# Fitting a helical minibinder to a cyclophilin-like domain

The surface covered by the binder was a patch of strands and loops on a cyclophilin-like domain-containing protein from Candidatus Anaerobiospirillum pullistercoris. It offered exposed aromatic rings bordered by polar and charged side chains, and the 90-residue minibinder met it with helices 3 and 4. All structures and binding outcomes here were computed, and none was tested by experiment.

Target: MDFDANMIDINMILGDQQIVMYLEDNSASRDLVSQLPLTVELEDFGGGKEKIFYTPKELDLSEVRYLKMADEGTVAIYEPWGNVCIFLKPLSRASGLVGMGHVTKEDLEILKSTSATSVTLVDDEQ

Starting binder: MNKYVKKIKDIIELLRRDPSALDEAIEVIESVKKKYIKVPKIRDDVLYTLYPIGLLVKDAMDAKTDEEKNRFVGFIINHWKVVIELIEDA

A model of the two together, with the target as the first chain:
């Protein structure tokens, strides 16, 4: 069963594994979709707190809303640098984070354990 | 007022008057880090918030225009406000 009929599904290919980001339909998500397919560097940030990546073109933040906190599995954009971040551990108080979507708890475990340093992003229905 | 909250409020006001007071911001980062690494209840949240402050200070130091510097200083100030909240709510 899908989480929400209005979510945008983006597949993340991590070597031989695959996970899904479920994104809200907003300006940032549509900008990300418009750039797919992408292969980008996947970086660790904050000593295991986040996985992050940058997109070739900046994402439009006009329709997104700031987060006060982030649960593990939250997908957000960090406004100062424009990167997408996926939280592996919770953040009780946020600054500069705008909400984009989430990954499932099952897929989060794949992200926590992966040694991949790059990710390929493709539209769902590949 | 908490000694470290006062330090943070002081650096916020200094940065508003002088966005180039970045060495002073580094000193406050180190002072707050030294204290709160020893306070387990909020240590992880405080240190995690201080980390991007340090990186944003470097961004502000490397800024090529006053507009870019002021943008990064604005983000720095907003992160400092989160540190105050973490300390005061502890």
């Amino acid at each position: 069963m899908d989480f929400d009929a209005n979510m945008i599904d983006i597949n993340m290919i991590l070597g031989d594994q695959q996970i899904v980001m479920y994104l809200e339909d907003n300006s940032a998500s549509r900008d990300l979709v418009s750039q797919l397919p992408l292969t980008v560097e996947l970086e660790d940030f904050g000593g295991g707190k986040e996985k992050i990546f940058y997109t070739p073109k900046e994402l439009d933040l006009s329709e997104v809303r700031y987060l006060k906190m982030a649960d593990e599995g939250t997908v957000a954009i960090y406004e100062p640098w424009g990167n997408v971040c996926i939280f592996l551990k919770p953040l009780s108080r946020a600054s500069g984070l705008v909400g984009m979507g989430h990954v499932t708890k099952e897929d989060l475990e794949i992200l926590k354990s992966t040694s991949a340093t790059s990710v390929t992003l493709v539209d769902d229905e590949q | 007022m908490n000694k470290y909250v006062k330090k943070i409020k002081d650096i916020i006001e200094l940065l508003r008057r002088d966005p180039s007071a970045l060495d002073e911001a580094i000193e406050v980062i180190e002072s707050v880090k030294k204290k709160y690494i020893k306070v387990p209840k909020i240590r992880d949240d405080v240190l995690y918030t201080l980390y991007p402050i340090g990186l944003l200070v470097k961004d502000a130091m490397d800024a090529k225009t006053d507009e870019e510097k002021n943008r990064f200083v604005g983000f720095i100030i907003n992160h400092w406000k989160v540190v105050i909240e973490l300390i005061e709510d502890a």

Each step made one or more swaps in the reference, meaning the best design up to that point, and was compared with it. Swaps always refer to binder residues.

## Contacts along helices 3 and 4

Step 1 combined I26V, D45E and H79E. Ile26, in helix 2, had no stable target contact. Asp45, in helix 3, hydrogen-bonded to target Ser92, while His79, in helix 4, hydrogen-bonded to target Tyr78 and lay against it and Ser95. Predicted binding was improved, and this design became the reference. Glu45 added a bond to the Ser92 backbone, binder Glu79 kept only the Tyr78 bond, and Val26 made no lasting contact. Binder Tyr48 also gained packing against target Glu50. Glutamate's longer reach at 45 may have helped, but no swap was tested alone.

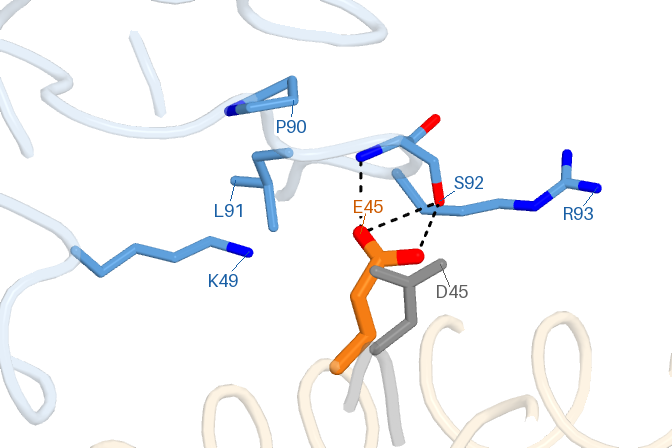
D45E beside target Lys49, Leu91, Ser92 and Arg93, with the old side chain gray, the new one orange and target residues blue. Dashes in these pictures mark polar contacts in a single prediction; the discussion ignores those that don't recur across predictions.

Step 2 made N78A in helix 4, where the asparagine only grazed target Ser95. The swap was strongly disfavored by the calculation. No reliable binding arrangement emerged, a loss that so slight a contact did not explain.

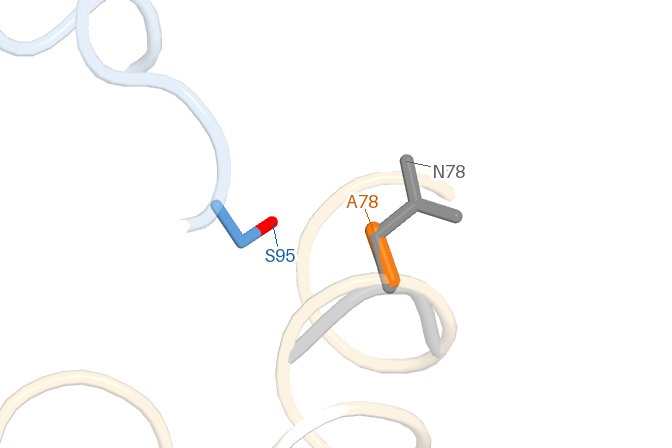
N78A near target Ser95, with the variant overlaid on the earlier pose.

Step 3 joined Y51P and P52Q in helix 3 with E85W in helix 4. Tyr51 had rested on target Phe45, Pro52 had brushed Tyr78 and Trp81, and Glu85 had leaned on Arg93. Together the swaps were predicted to destabilize the complex severely. The binder shifted, none of the new residues held a contact, and binder Asp89 lost its salt bridge to Arg93. Moving a proline within the helix and removing an acid beside the arginine were both plausible causes.

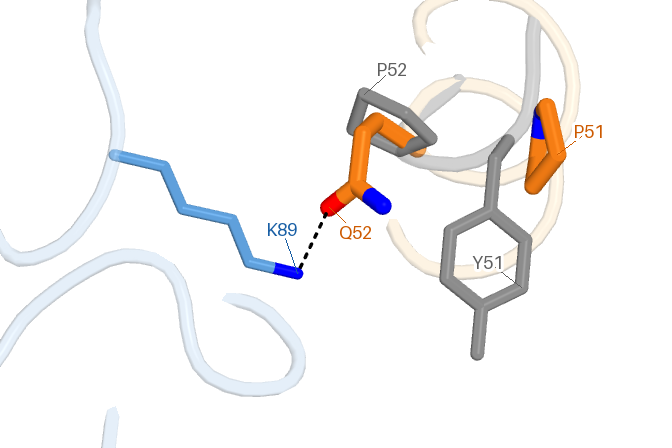
Y51P and P52Q with target Lys89, the old binder overlaid on the new pose.

Step 4 tried V82L in helix 4, at a valine that sat against target Arg93. The variant was a poorer predicted binder. Leucine still touched Arg93, but binder Glu85 no longer packed there, suggesting that the larger side chain disturbed its neighbor.

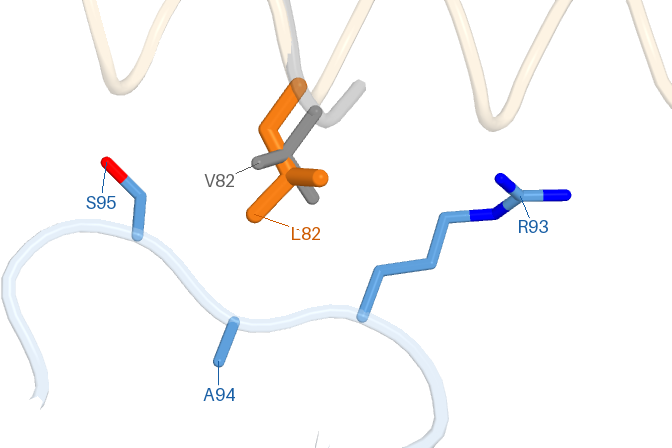
V82L beside target Arg93, Ala94 and Ser95.

## A binder loop and the polar contacts

Step 5 introduced Y36P in a loop, where the tyrosine had no persistent target contact. This swap was predicted to boost binding and was carried forward. Proline made no contact either, although binder Glu45 gained packing on target Leu91 and binder Tyr48 lost its packing on Glu50. Proline restricts the backbone, so it may have acted indirectly through the shape of the loop.

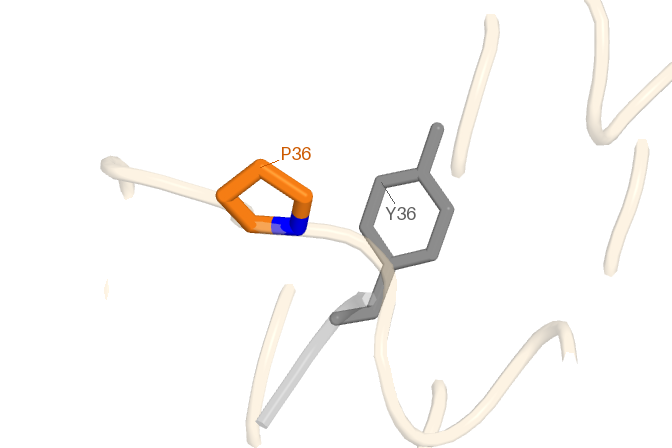
Y36P, with the old binder overlaid on the new pose and no target residue close enough to draw.

Step 6 combined E45Q, Y51F and E79R. In the reference, Glu45 formed a salt bridge with target Lys49, packed against Leu91 and Ser92, and hydrogen-bonded to Ser92. Tyr51 touched target Phe45, and binder Glu79 bonded to target Tyr78. Predicted binding was sharply reduced, and the binder could not be placed with confidence. Neutralizing one acid and reversing another may have upset the polar contacts, though the three effects could not be separated.

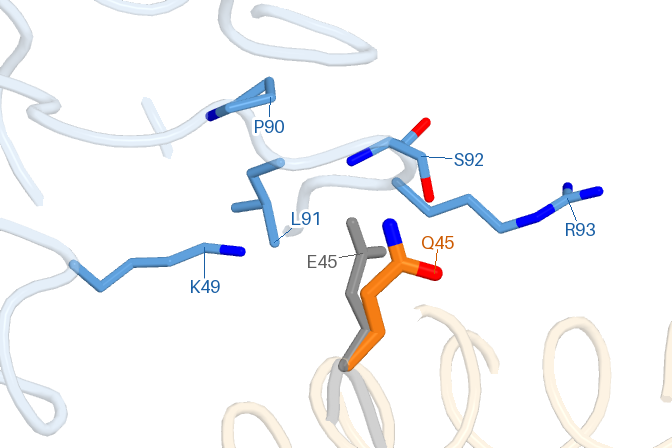
E45Q near target Lys49, Leu91 and Ser92, with the variant overlaid on the earlier pose.

Step 7 made D59M, F72Y and L86I. Asp59, in helix 3, accepted a hydrogen bond from target Trp81. In helix 4, Phe72 skimmed target Pro80 and Leu86 lay against Arg93. The calculation heavily disfavored this set and found no dependable pose. Methionine is a poor substitute for a carboxylate as a hydrogen-bond acceptor, which may have contributed.

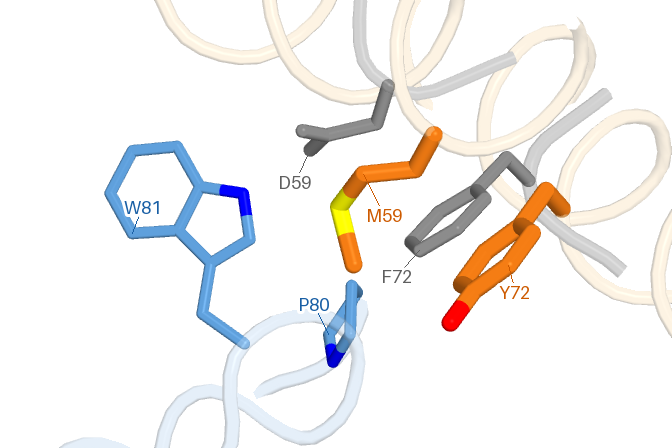
D59M and F72Y near target Pro80 and Trp81.

Step 8 applied N78A to the reference that now carried Pro36, again removing a light touch on target Ser95. The result was a far poorer predicted binder, once more without a trustworthy pose. The asparagine might have supported the binder's own structure, but its target contacts offered no explanation.

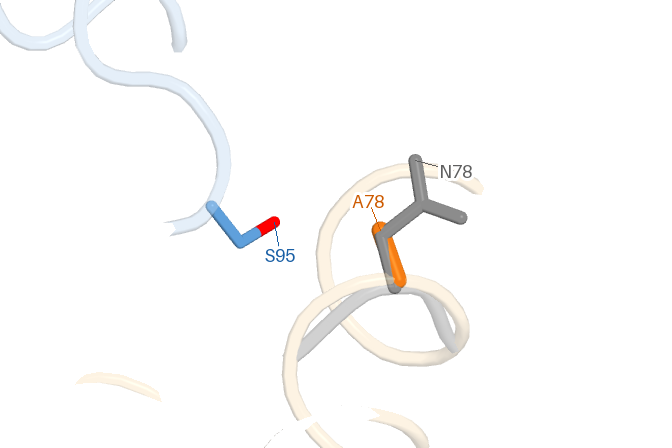
N78A beside target Ser95, with the variant superimposed on the earlier pose.

Step 9 altered helix 4 with R71K, E79Q and V82I. Arg71 had bonded to the backbone of target Glu79, binder Glu79 had bonded to target Tyr78, and Val82 had rested on Arg93 and Ser95. These swaps were predicted to diminish binding greatly. Lys71 held no contact, Gln79 only brushed Tyr78 and Ser95, and Ile82 retained Arg93 alone. Binder Leu55 also came away from target Phe45. Although each swap was conservative, two hydrogen bonds disappeared, a likely part of the cost.

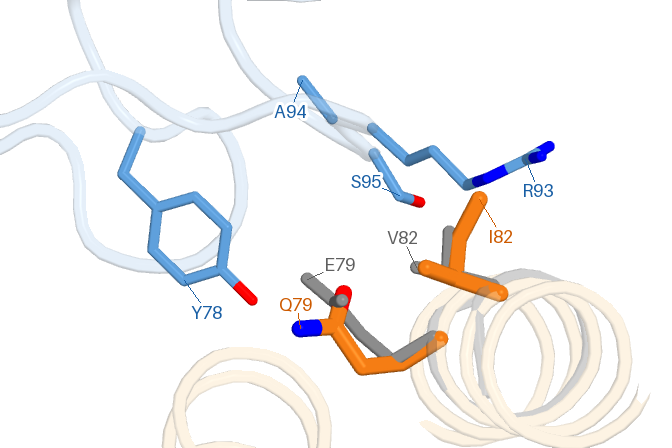
E79Q and V82I near target Tyr78, Arg93 and Ser95.

## Around the target's aromatic rings

Step 10 reversed a charge in helix 4 with E67K, at a glutamate lacking any regular target contact. The swap was predicted to destabilize the complex markedly. Lysine did reach target Trp81, so an added contact was no guarantee of benefit. The contacts left the loss unexplained, though the altered charge may have mattered.

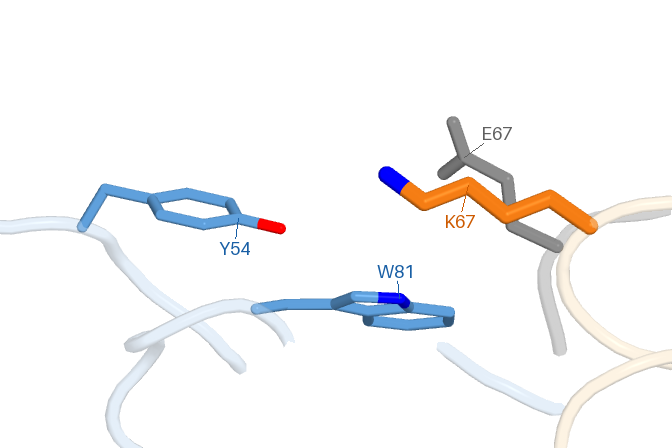
E67K near target Tyr54 and Trp81, with the old binder overlaid on the new pose.

Step 11 made Y51L, replacing the ring that lay on target Phe45. Predicted binding was essentially unchanged, and the reference stood. Leucine only grazed Phe45 and Gly46, but binder Pro52 now packed against target Phe45 and Tyr78, and binder Tyr48 against Glu50. These neighbors may have compensated for the missing ring.

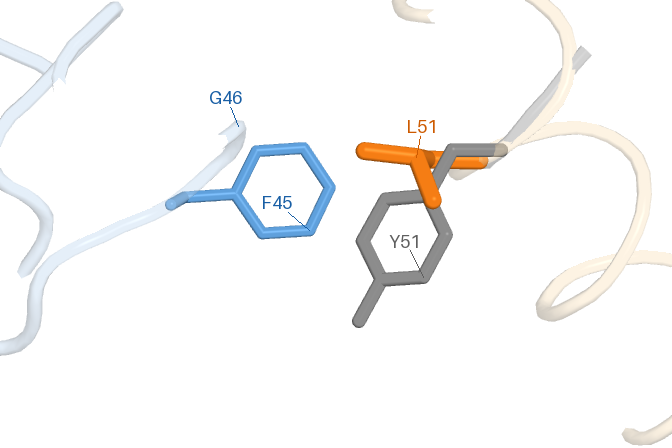
Y51L beside target Phe45 and Gly46.

Step 12 tested P52I in helix 3, where proline made only glancing contact with target Tyr78 and Trp81. The variant was a better predicted binder and became the reference. Isoleucine packed against target Phe45, Tyr78 and Trp81 together. Its branched hydrocarbon probably filled the space among the rings, and restoring a backbone NH may also have steadied the helix.

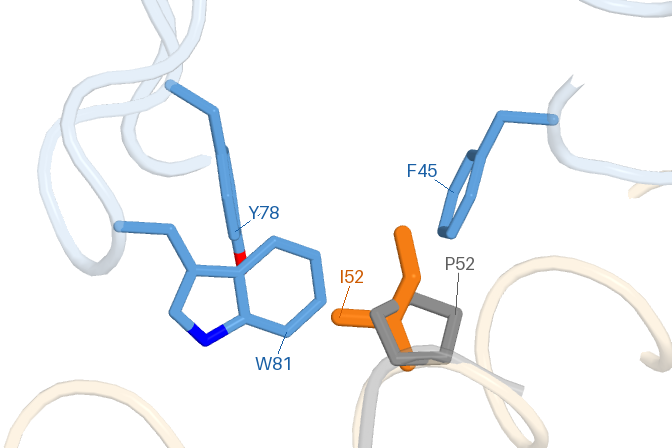
P52I among target Phe45, Tyr78 and Trp81.

Step 13 made F75A in helix 4, removing a ring that covered target Glu79 and Pro80. Predicted binding fell steeply, and no convincing pose remained. Alanine's methyl group was presumably too small to replace the broad contact with this loop.

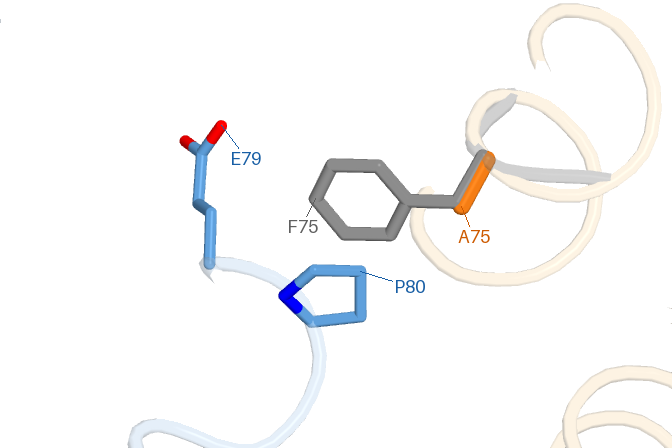
F75A near target Glu79 and Pro80, with the variant overlaid on the earlier pose.

Step 14 brought together L56M, E79N and E85S. Leu56, in helix 3, lay against target Pro80 and Trp81, binder Glu79 bonded to target Tyr78, and Glu85 both packed and paired its charge with Arg93. The combination was disfavored by the calculation. Met56 added contact with Tyr78, Asn79 preserved the Tyr78 bond, and Ser85 hydrogen-bonded to Arg93. Binder Arg71 also gained a bond to the Pro80 backbone, and Phe72 reached Trp81. The lost salt bridge may have outweighed these gains.

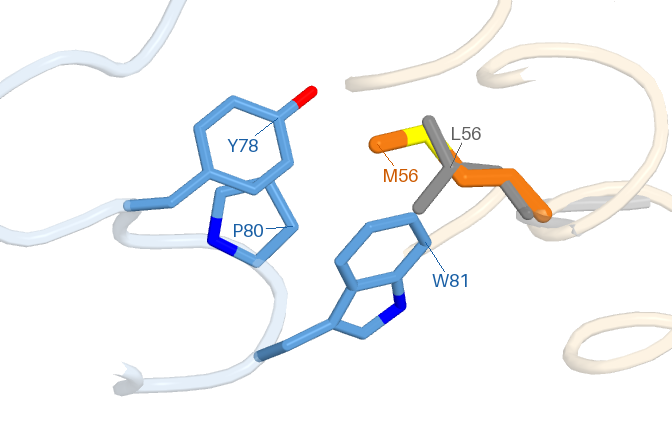
L56M beside target Tyr78, Pro80 and Trp81.

## Beside target Lys49 and Ser92

Step 15 made E45N alone, at the glutamate that engaged target Lys49, Leu91 and Ser92. The calculation showed no clear preference, so Glu45 stayed. Asparagine lost the salt bridge but kept the Leu91 contact and bonded to the backbones of Ser92 and Arg93, while binder Val82 gained packing on target Ala94 and Ser95. Those contacts apparently made the charge dispensable.

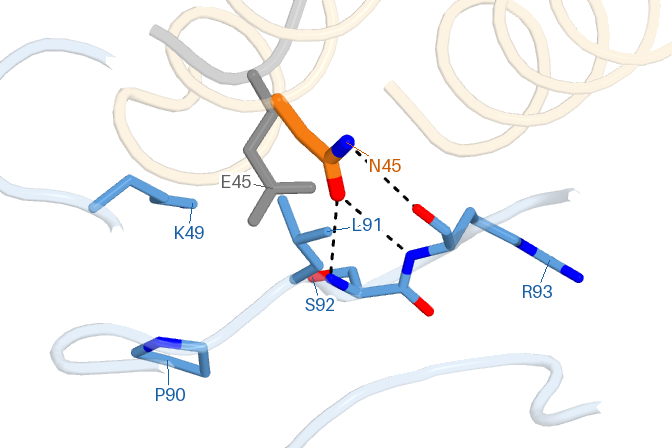
E45N near target Lys49, Leu91, Ser92 and Arg93.

Step 16 combined E45D, D59P and E79H. Glu45 held the same three target residues, Asp59 bonded to target Trp81, and binder Glu79 bonded to target Tyr78. The set was predicted to diminish binding. Asp45 retained the salt bridge and both Ser92 bonds. His79 kept the Tyr78 bond, packed on Tyr78 and Ser95, and bonded to the Ser95 backbone. Pro59, which lost the Trp81 bond and could strain helix 3, was the likeliest cause, though it was not isolated.

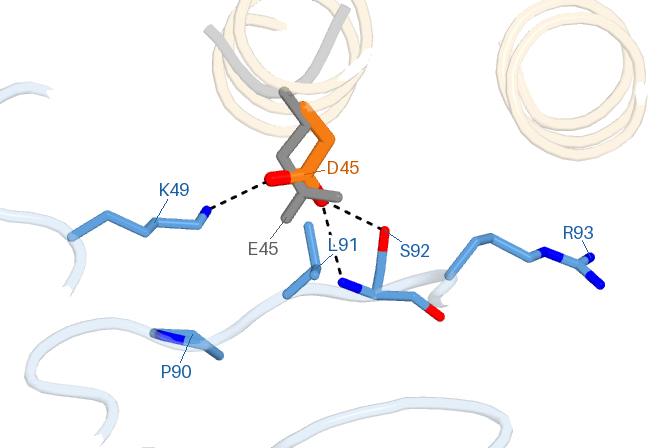
E45D near target Lys49, Leu91 and Ser92.

## What the target wants

The best design came from step 12 and carried I26V, Y36P, D45E, P52I and H79E. It was a far better predicted binder than the start, with a confidently modelled interface.

Final binder: MNKYVKKIKDIIELLRRDPSALDEAVEVIESVKKKPIKVPKIRDEVLYTLYIIGLLVKDAMDAKTDEEKNRFVGFIINEWKVVIELIEDA

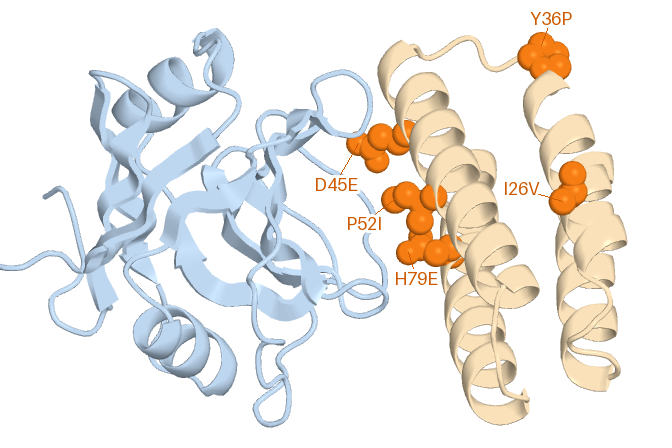
The whole final complex, with the target pale blue, the binder pale orange and side chains differing from the start as orange spheres.

The predictions favored hydrophobic cover for target Phe45, Tyr78, Pro80 and Trp81, supplied by binder Ile52, Leu55, Leu56 and Phe75. Single swaps supported isoleucine over proline at 52 and phenylalanine over alanine at 75, while position 51 accepted tyrosine or leucine. Binder Tyr48, never varied, extended the packing to target Lys49 and Leu91 and bonded to Glu50.

Around this core, the favored designs placed hydrogen-bonding partners: binder Asp59 for target Trp81, Arg71 for the target Glu79 backbone, and binder Glu79 for target Tyr78. Evidence for these three came only from combined swaps. At binder position 45, either glutamate or asparagine served the Ser92 loop. Target Arg93 was met by the compact Val82, by Leu86, and by the acids Glu85 and Asp89.

The calculations also favored proline at binder loop position 36 and argued against leucine at 82, alanine at 78 and lysine at 67. More tentatively, they discouraged new prolines in helix 3 and removal of the acid at 85.